The target was a DUF2171 domain-containing protein from Deinococcales, and the sequence used may represent a single domain of it.

Target sequence: MEFKEQIQAHMPIRCKDNNDHGKVDHLDGDYIKVAKDDSGQHHWIPLSAVDHVDEHVHLKWGHQEVQQQWLSQDPHPEHRS

Starting design, a 72-residue minibinder: SISEEEAYREVERFIKRYPLYRDVVEKILREAKSYREVAERFRAGADEIQNDRGEALERLARLFEELARQLS

Structure prediction before any mutation:
């Protein structure tokens, strides 16, 4: 109960600058898999980049840092379908 | 055996790895009346979480179970 999953599908993801960076698809190991963007591409954000969670996932990263640091390939090869 | 210092160092590592759990972990450590209660609440959390995070929390629960046993 105290540790119930705080990050759920469809939650908006906000950087430190309060810019929108998509929505949660699901948790993928130690990463958040971001729902597909307009190009059909997913991204992955490490859980260590999360600052806090309320109605949104708030990141420690600024806007440019998100775009520079988030992954465009599944970081867990064994989880690839 | 495990020392209090070692147990709390592992807590810090867990929070650094998974910052989303910082508040709940710190609340438990602040509120619990014994290391056995800490262990019970961490174990309940590990049962709620079914991935690598749950396994890491299970390890923390075991550390505090051992600490409680040593002090009883």
């Amino acid at each position: 109960m105290e540790f119930k999953e705080q990050i759920q599908a469809h939650m908006p993801i906000r950087c430190k600058d309060n810019n929108d960076h998509g929505k949660v698809d699901h948790l993928d190991g130690d990463y958040i898999k971001v729902a597909k963007d307009d190009s059909g591409q997913h991204h992955w954000i490490p859980l260590s980049a999360v600052d806090h969670v309320d109605e949104h996932v708030h990141l420690k990263w600024g806007h440019q840092e998100v775009q520079q640091q988030w992954l465009s390939q599944d970081p867990h090869p064994e989880h690839r379908s | 055996s495990i020392s209090e210092e070692e147990a709390y160092r592992e807590v810090e590592r867990f929070i650094k790895r998974y910052p989303l759990y910082r508040d709940v972990v710190e609340k438990i450590l602040r509120e619990a009346k014994s290391y056995r209660e800490v262990a019970e609440r961490f174990r309940a959390g590990a049962d709620e979480i079914q991935n690598d995070r749950g396994e890491a929390l299970e390890r923390l629960a075991r550390l505090f179970e051992e600490l409680a046993r040593q002090l009883s």

The site centred on target F3, an aromatic residue near the N-terminus, which was surrounded by binder Y21, V24, V25, I28, F42, I49 and L57. Binder E48 hydrogen-bonded to the adjoining target backbone, while binder R41, R53 and R17 formed salt bridges with target E2, E5 and D30, respectively. All structures and binding effects described here were computed, not measured. Each step made substitutions in the best binder so far, termed the reference, and was compared with it.

## Step 1: Y21F/V25L

Y21F/V25L seemed to hurt predicted binding severely. Both original residues, in binder helix 2, packed against target F3, whereas the variant could not be placed reliably on the target. Losing the tyrosine hydroxyl or crowding the pocket with leucine may have been responsible. The starting design remained the reference.

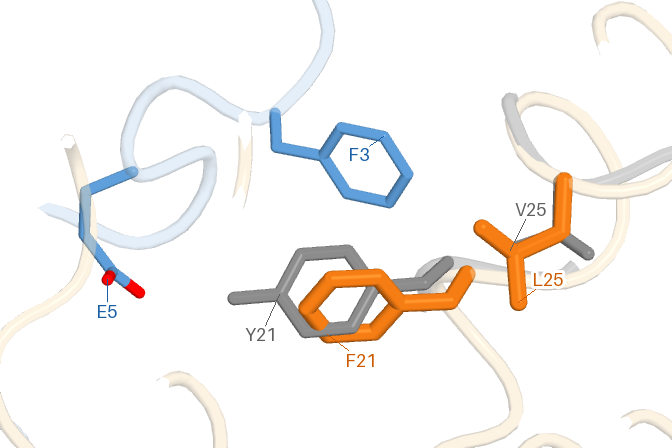
Y21F/V25L overlaid on the reference pose near target F3 and E5, with old side chains in gray, new ones in orange and target residues in blue. These views use one predicted model apiece and draw its polar contacts as dashes; a bond that most other predictions lack is treated as absent in the text.

## Step 2: I49L

I49L was likely an improvement in modelled binding. This binder loop position contacted target F3 both before and after, although binder L20 lost its contact with target I7. Leucine branches farther from the backbone and may have fitted the ring better, but the contacts alone did not explain the gain. I49L was carried forward.

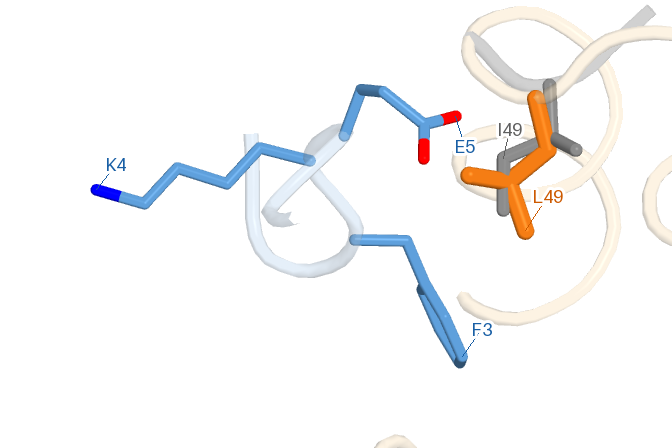
I49L beside target F3, K4 and E5.

## Step 3: V24M/I28M

V24M/I28M was a large predicted loss for binding and was discarded. Binder V24 and I28, a turn apart in helix 2, had rested against target E2 and F3. The variant had no dependable bound arrangement, suggesting that at least one position suited a compact, branched side chain better than a long, flexible one.

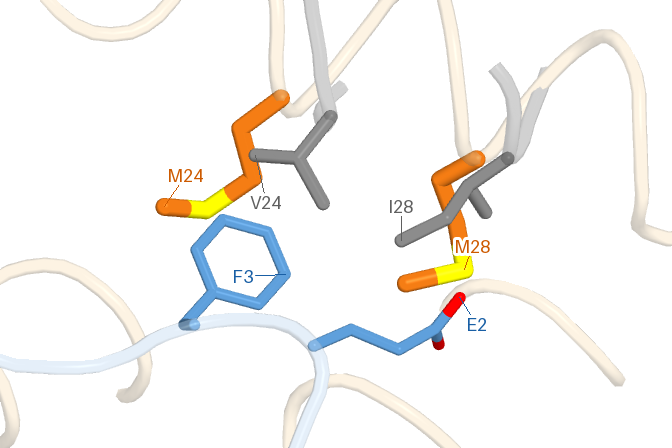
V24M/I28M overlaid on the reference pose, with target E2 and F3.

## Step 4: D23K/R53I

D23K/R53I seemed to matter little for predicted binding. In binder helix 2, D23 had lacked a stable contact, whereas K23 hydrogen-bonded to the backbone of target V53. In helix 4, I53 kept the arginine's packing on target L47 but lost its salt bridge to target E5. Elsewhere, helix 2 gained contacts with target Q6 and I7, while binder R17 and Y18 released target D30. These changes may have offset one another, and the reference was kept.

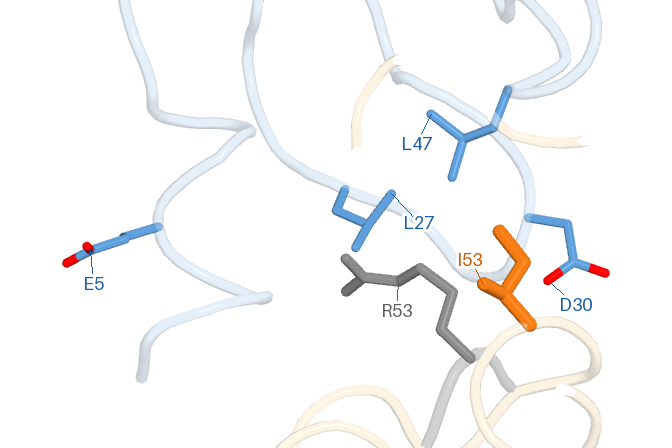
R53I with target E5, L27, D30 and L47.

## Step 5: Y21L/R53A

Y21L/R53A was likely a major setback for modelled binding and was dropped. It removed an aromatic ring that packed on target F3 and an arginine that contacted target E5 and L47. No convincing complex emerged. Poorer enclosure of F3 was a plausible cause, although this step did not separate the two substitutions.

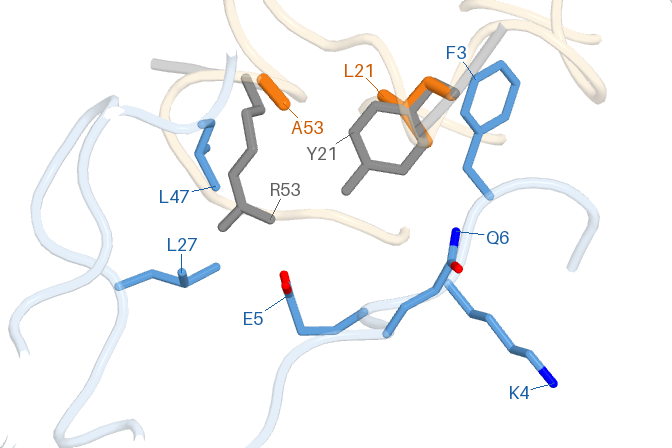
Y21L/R53A overlaid on the reference pose near target F3, E5, Q6 and L47.

## Step 6: R41P/D52Y

R41P/D52Y was a heavy loss for computed binding, leaving the binder's placement uncertain. Binder R41 had paired with target E2, and binder D52 had lain against target D30 despite their like charges. Proline removed the salt bridge and may have distorted helix 3, while tyrosine may have been too bulky in helix 4. Neither was retained.

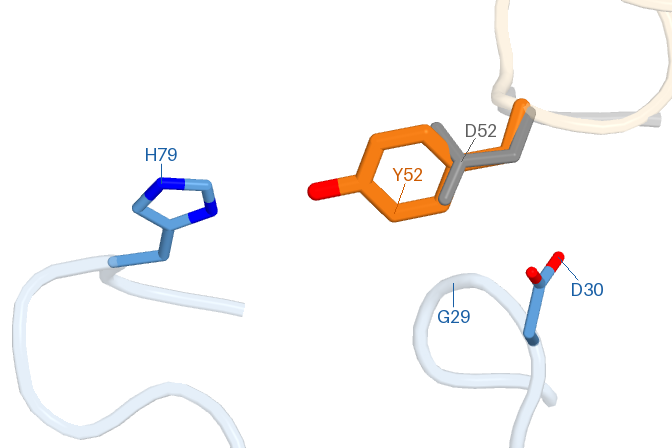
D52Y overlaid on the reference pose near target G29, D30 and H79.

## Step 7: R53I

R53I alone appeared to hurt predicted binding greatly and was rejected. The binder shifted, so that I53 packed on target H52 and V53, whereas arginine had reached target E5 and L47. Binder Y18, L20 and Y21 found new contacts, but R17 and Y18 lost their hold on target D30. Step 4 differed only by D23K, so that substitution evidently compensated for the isoleucine, perhaps through its hydrogen bond to the target backbone.

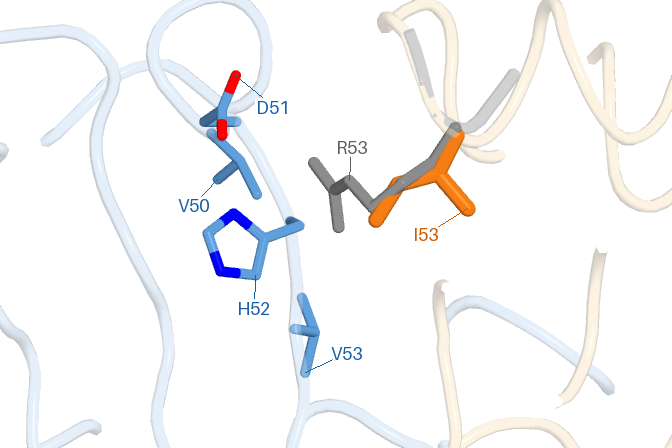
R53I with the earlier binder overlaid on the new pose, near target V50, D51, H52 and V53.

## Step 8: R17K/R53A

R17K/R53A was likely an improvement in predicted binding. In binder helix 1, K17 gave up the salt bridge to target D30 and only grazed target S48. Binder A53 lost the contacts with target E5 and L47, but its backbone hydrogen-bonded to target D30. Binder Y18 disengaged from target D30 and L47, while binder L20 gained target I7 and V53, and binder Y21 gained target Q6.

A small residue at binder position 53 may have allowed closer seating that outweighed two salt bridges, though neither substitution could be credited alone. Both were carried forward.

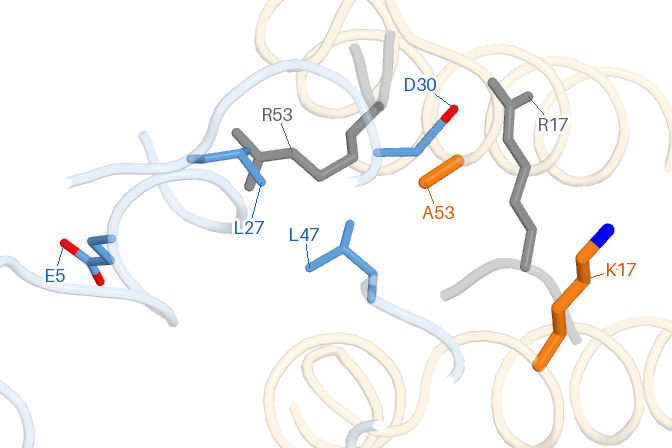
R17K/R53A with target E5, L27, D30 and L47.

## Step 9: D23F/N51D

D23F/N51D was a large loss for modelled binding, and the reference stood. Binder D23 had only brushed target V53, while binder N51, in a loop, had packed on target G29 and D30 and hydrogen-bonded to the G29 backbone. The variant gave no well-defined complex, so its contacts could not show whether the added ring or the new loop charge was responsible.

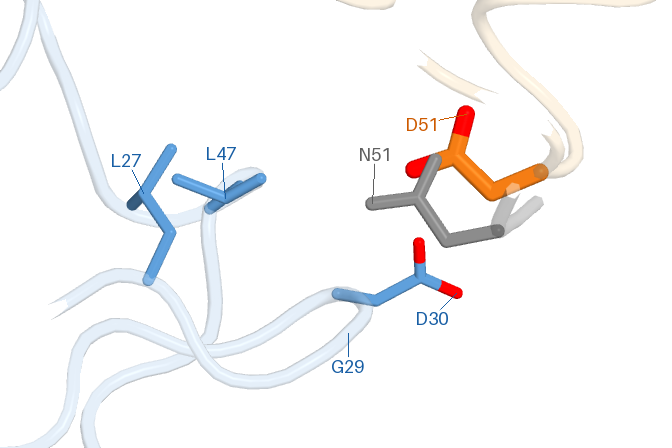
N51D with target L27, G29, D30 and L47.

## Step 10: A53I

A53I seemed to weaken predicted binding sharply and was not kept. Isoleucine packed on target L47, but the backbone hydrogen bond to target D30 disappeared. As in step 7, isoleucine introduced alone here fared poorly, possibly because its branched bulk hindered the approach to the target loop containing D30.

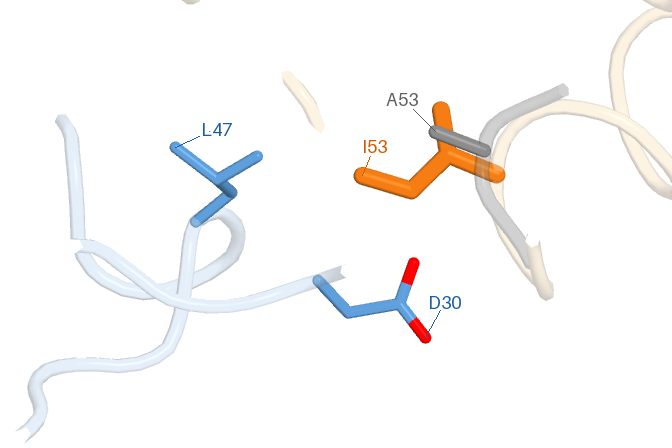
A53I with target D30 and L47.

## Step 11: L49F

L49F was likely a severe setback for computed binding. Leucine had packed on target F3, and with phenylalanine no reliable binding mode was found. The pocket had accommodated both isoleucine and leucine, so the larger, rigid ring probably took up space needed by F3. Binder L49 stayed.

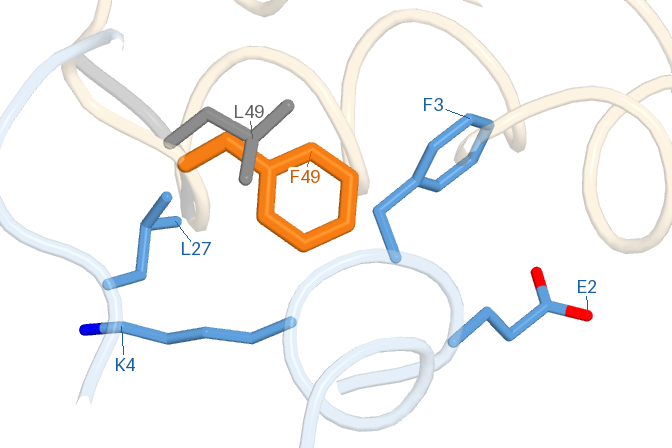
L49F overlaid on the reference pose near target E2, F3, K4 and L27.

## Step 12: L20I/R22Y

L20I/R22Y was predicted to be binding-neutral and was not adopted. In binder helix 2, I20 kept contact with target I7 and V53 but lost Q6. Binder R22 had made only marginal contact with target H52, and Y22 had no consistent partner. Binder N51 also stopped packing on target D30. A conservative exchange combined with a peripheral one apparently disturbed little of importance.

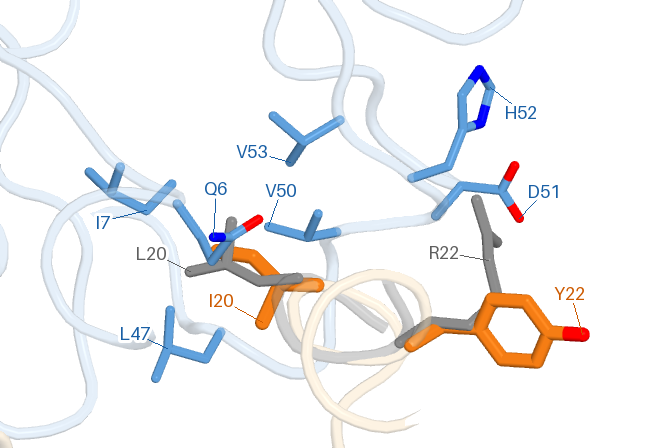
L20I/R22Y near target Q6, I7, H52 and V53.

## Step 13: E48I/A53R

E48I/A53R was a major predicted loss for binding, with no credible complex, and was discarded. Binder E48, in helix 3, had packed on target M1 and hydrogen-bonded to the backbone of target M1, F3 and K4, bonds that an isoleucine side chain cannot make. Restoring arginine may also have disrupted the backbone bond from binder A53 to target D30. Earlier references had tolerated R53, making E48I the likelier, though unproven, cause.

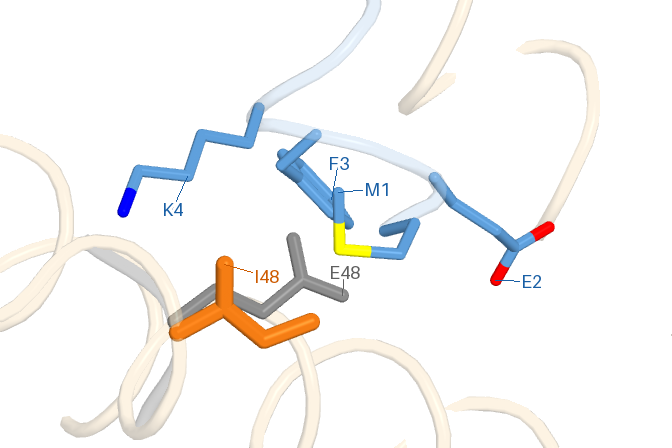
E48I overlaid on the reference pose, with target M1, E2, F3 and K4.

## Step 14: N51D

N51D alone seemed to help predicted binding and was carried forward. Aspartate kept the packing on target G29 and D30, exchanged the hydrogen bond to the G29 backbone for one to the D30 backbone, and added packing and a hydrogen bond with target H76. Binder Y18 also regained target L47. These gains apparently outweighed the like charge of nearby D30. The result implicated D23F in the loss at step 9, whose variant differed only by that substitution.

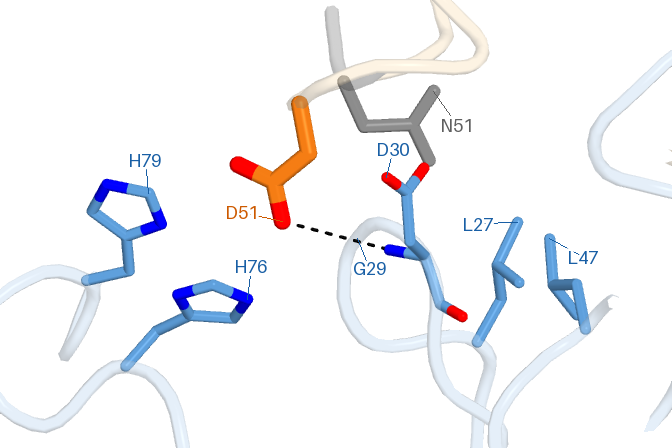
N51D near target G29, D30, H76 and H79.

## Step 15: L57Y

L57Y was likely a large setback for modelled binding and was rejected. Binder L57, in helix 4, had packed on target F3, and the variant could not be positioned with confidence. Tyrosine may have overfilled the pocket or buried a hydroxyl without a partner.

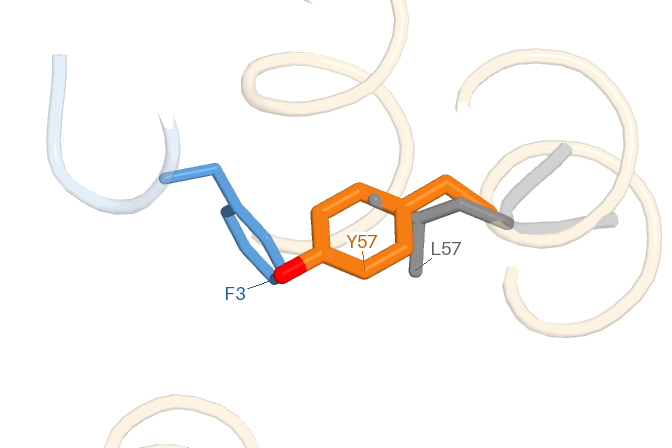
L57Y overlaid on the reference pose beside target F3.

## Step 16: K17D/I28K

K17D/I28K was a steep loss for predicted binding, and no trustworthy complex was obtained. Binder K17 had lightly touched target L47 and S48, while binder I28 had packed on target E2 and F3. Lysine may have brought an unfavorable charge against F3, and aspartate may have been repelled by the acidic site, but their effects were not separated. The reference was unchanged.

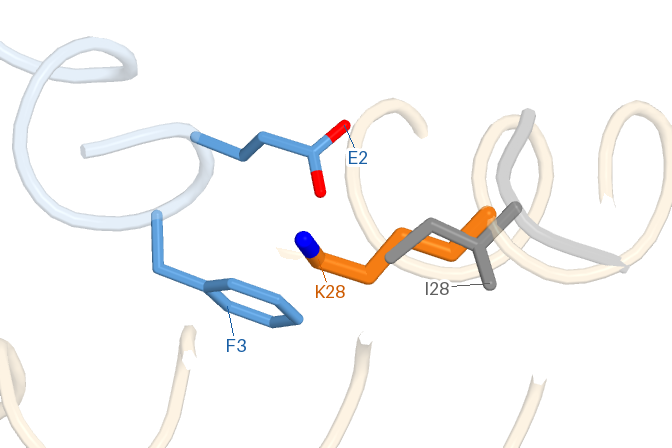
I28K overlaid on the reference pose, with target E2 and F3.

## Final design and target preferences

The best design came from step 14 and carried R17K/I49L/N51D/R53A. Its predicted binding was far better than that of the starting design, and its interface was modelled with confidence.

Final sequence: SISEEEAYREVERFIKKYPLYRDVVEKILREAKSYREVAERFRAGADELQDDAGEALERLARLFEELARQLS

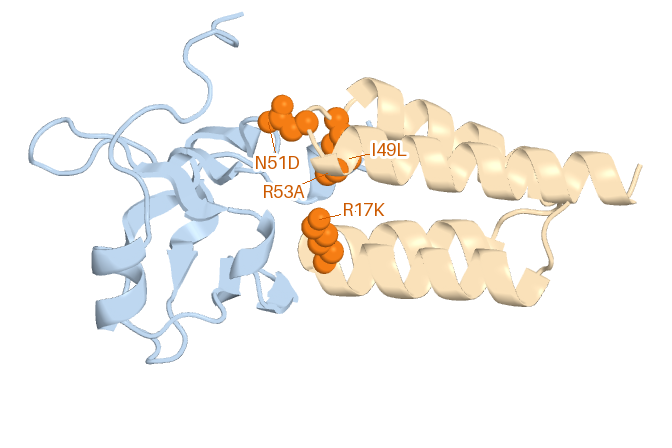
The whole final complex, with the target in pale blue, the binder in pale orange and the R17K/I49L/N51D/R53A side chains as orange spheres.

The predictions favored a close-fitting hydrophobic pocket for target F3, formed by the ring of binder Y21 and the aliphatic V24, V25, I28, L49 and L57. Beside it, leucine or isoleucine at binder position 20 covered target I7 and V53. The favored polar contacts joined binder E48 to the target's N-terminal backbone, binder R41 to target E2, and binder D51 to target H76 and the D30 backbone. A small alanine at binder position 53, introduced together with K17, accompanied a further backbone bond to D30, and the salt bridges to target E5 and D30 were dispensable.

The predictions disfavored aromatic residues at binder positions 49 and 57, phenylalanine at 23 alongside D51, and isoleucine at 53 unless K23 accompanied it. Evidence from paired substitutions also argued, less specifically, against longer or charged side chains around target F3, proline in binder helix 3, and loss of the binder's E48 carboxylate.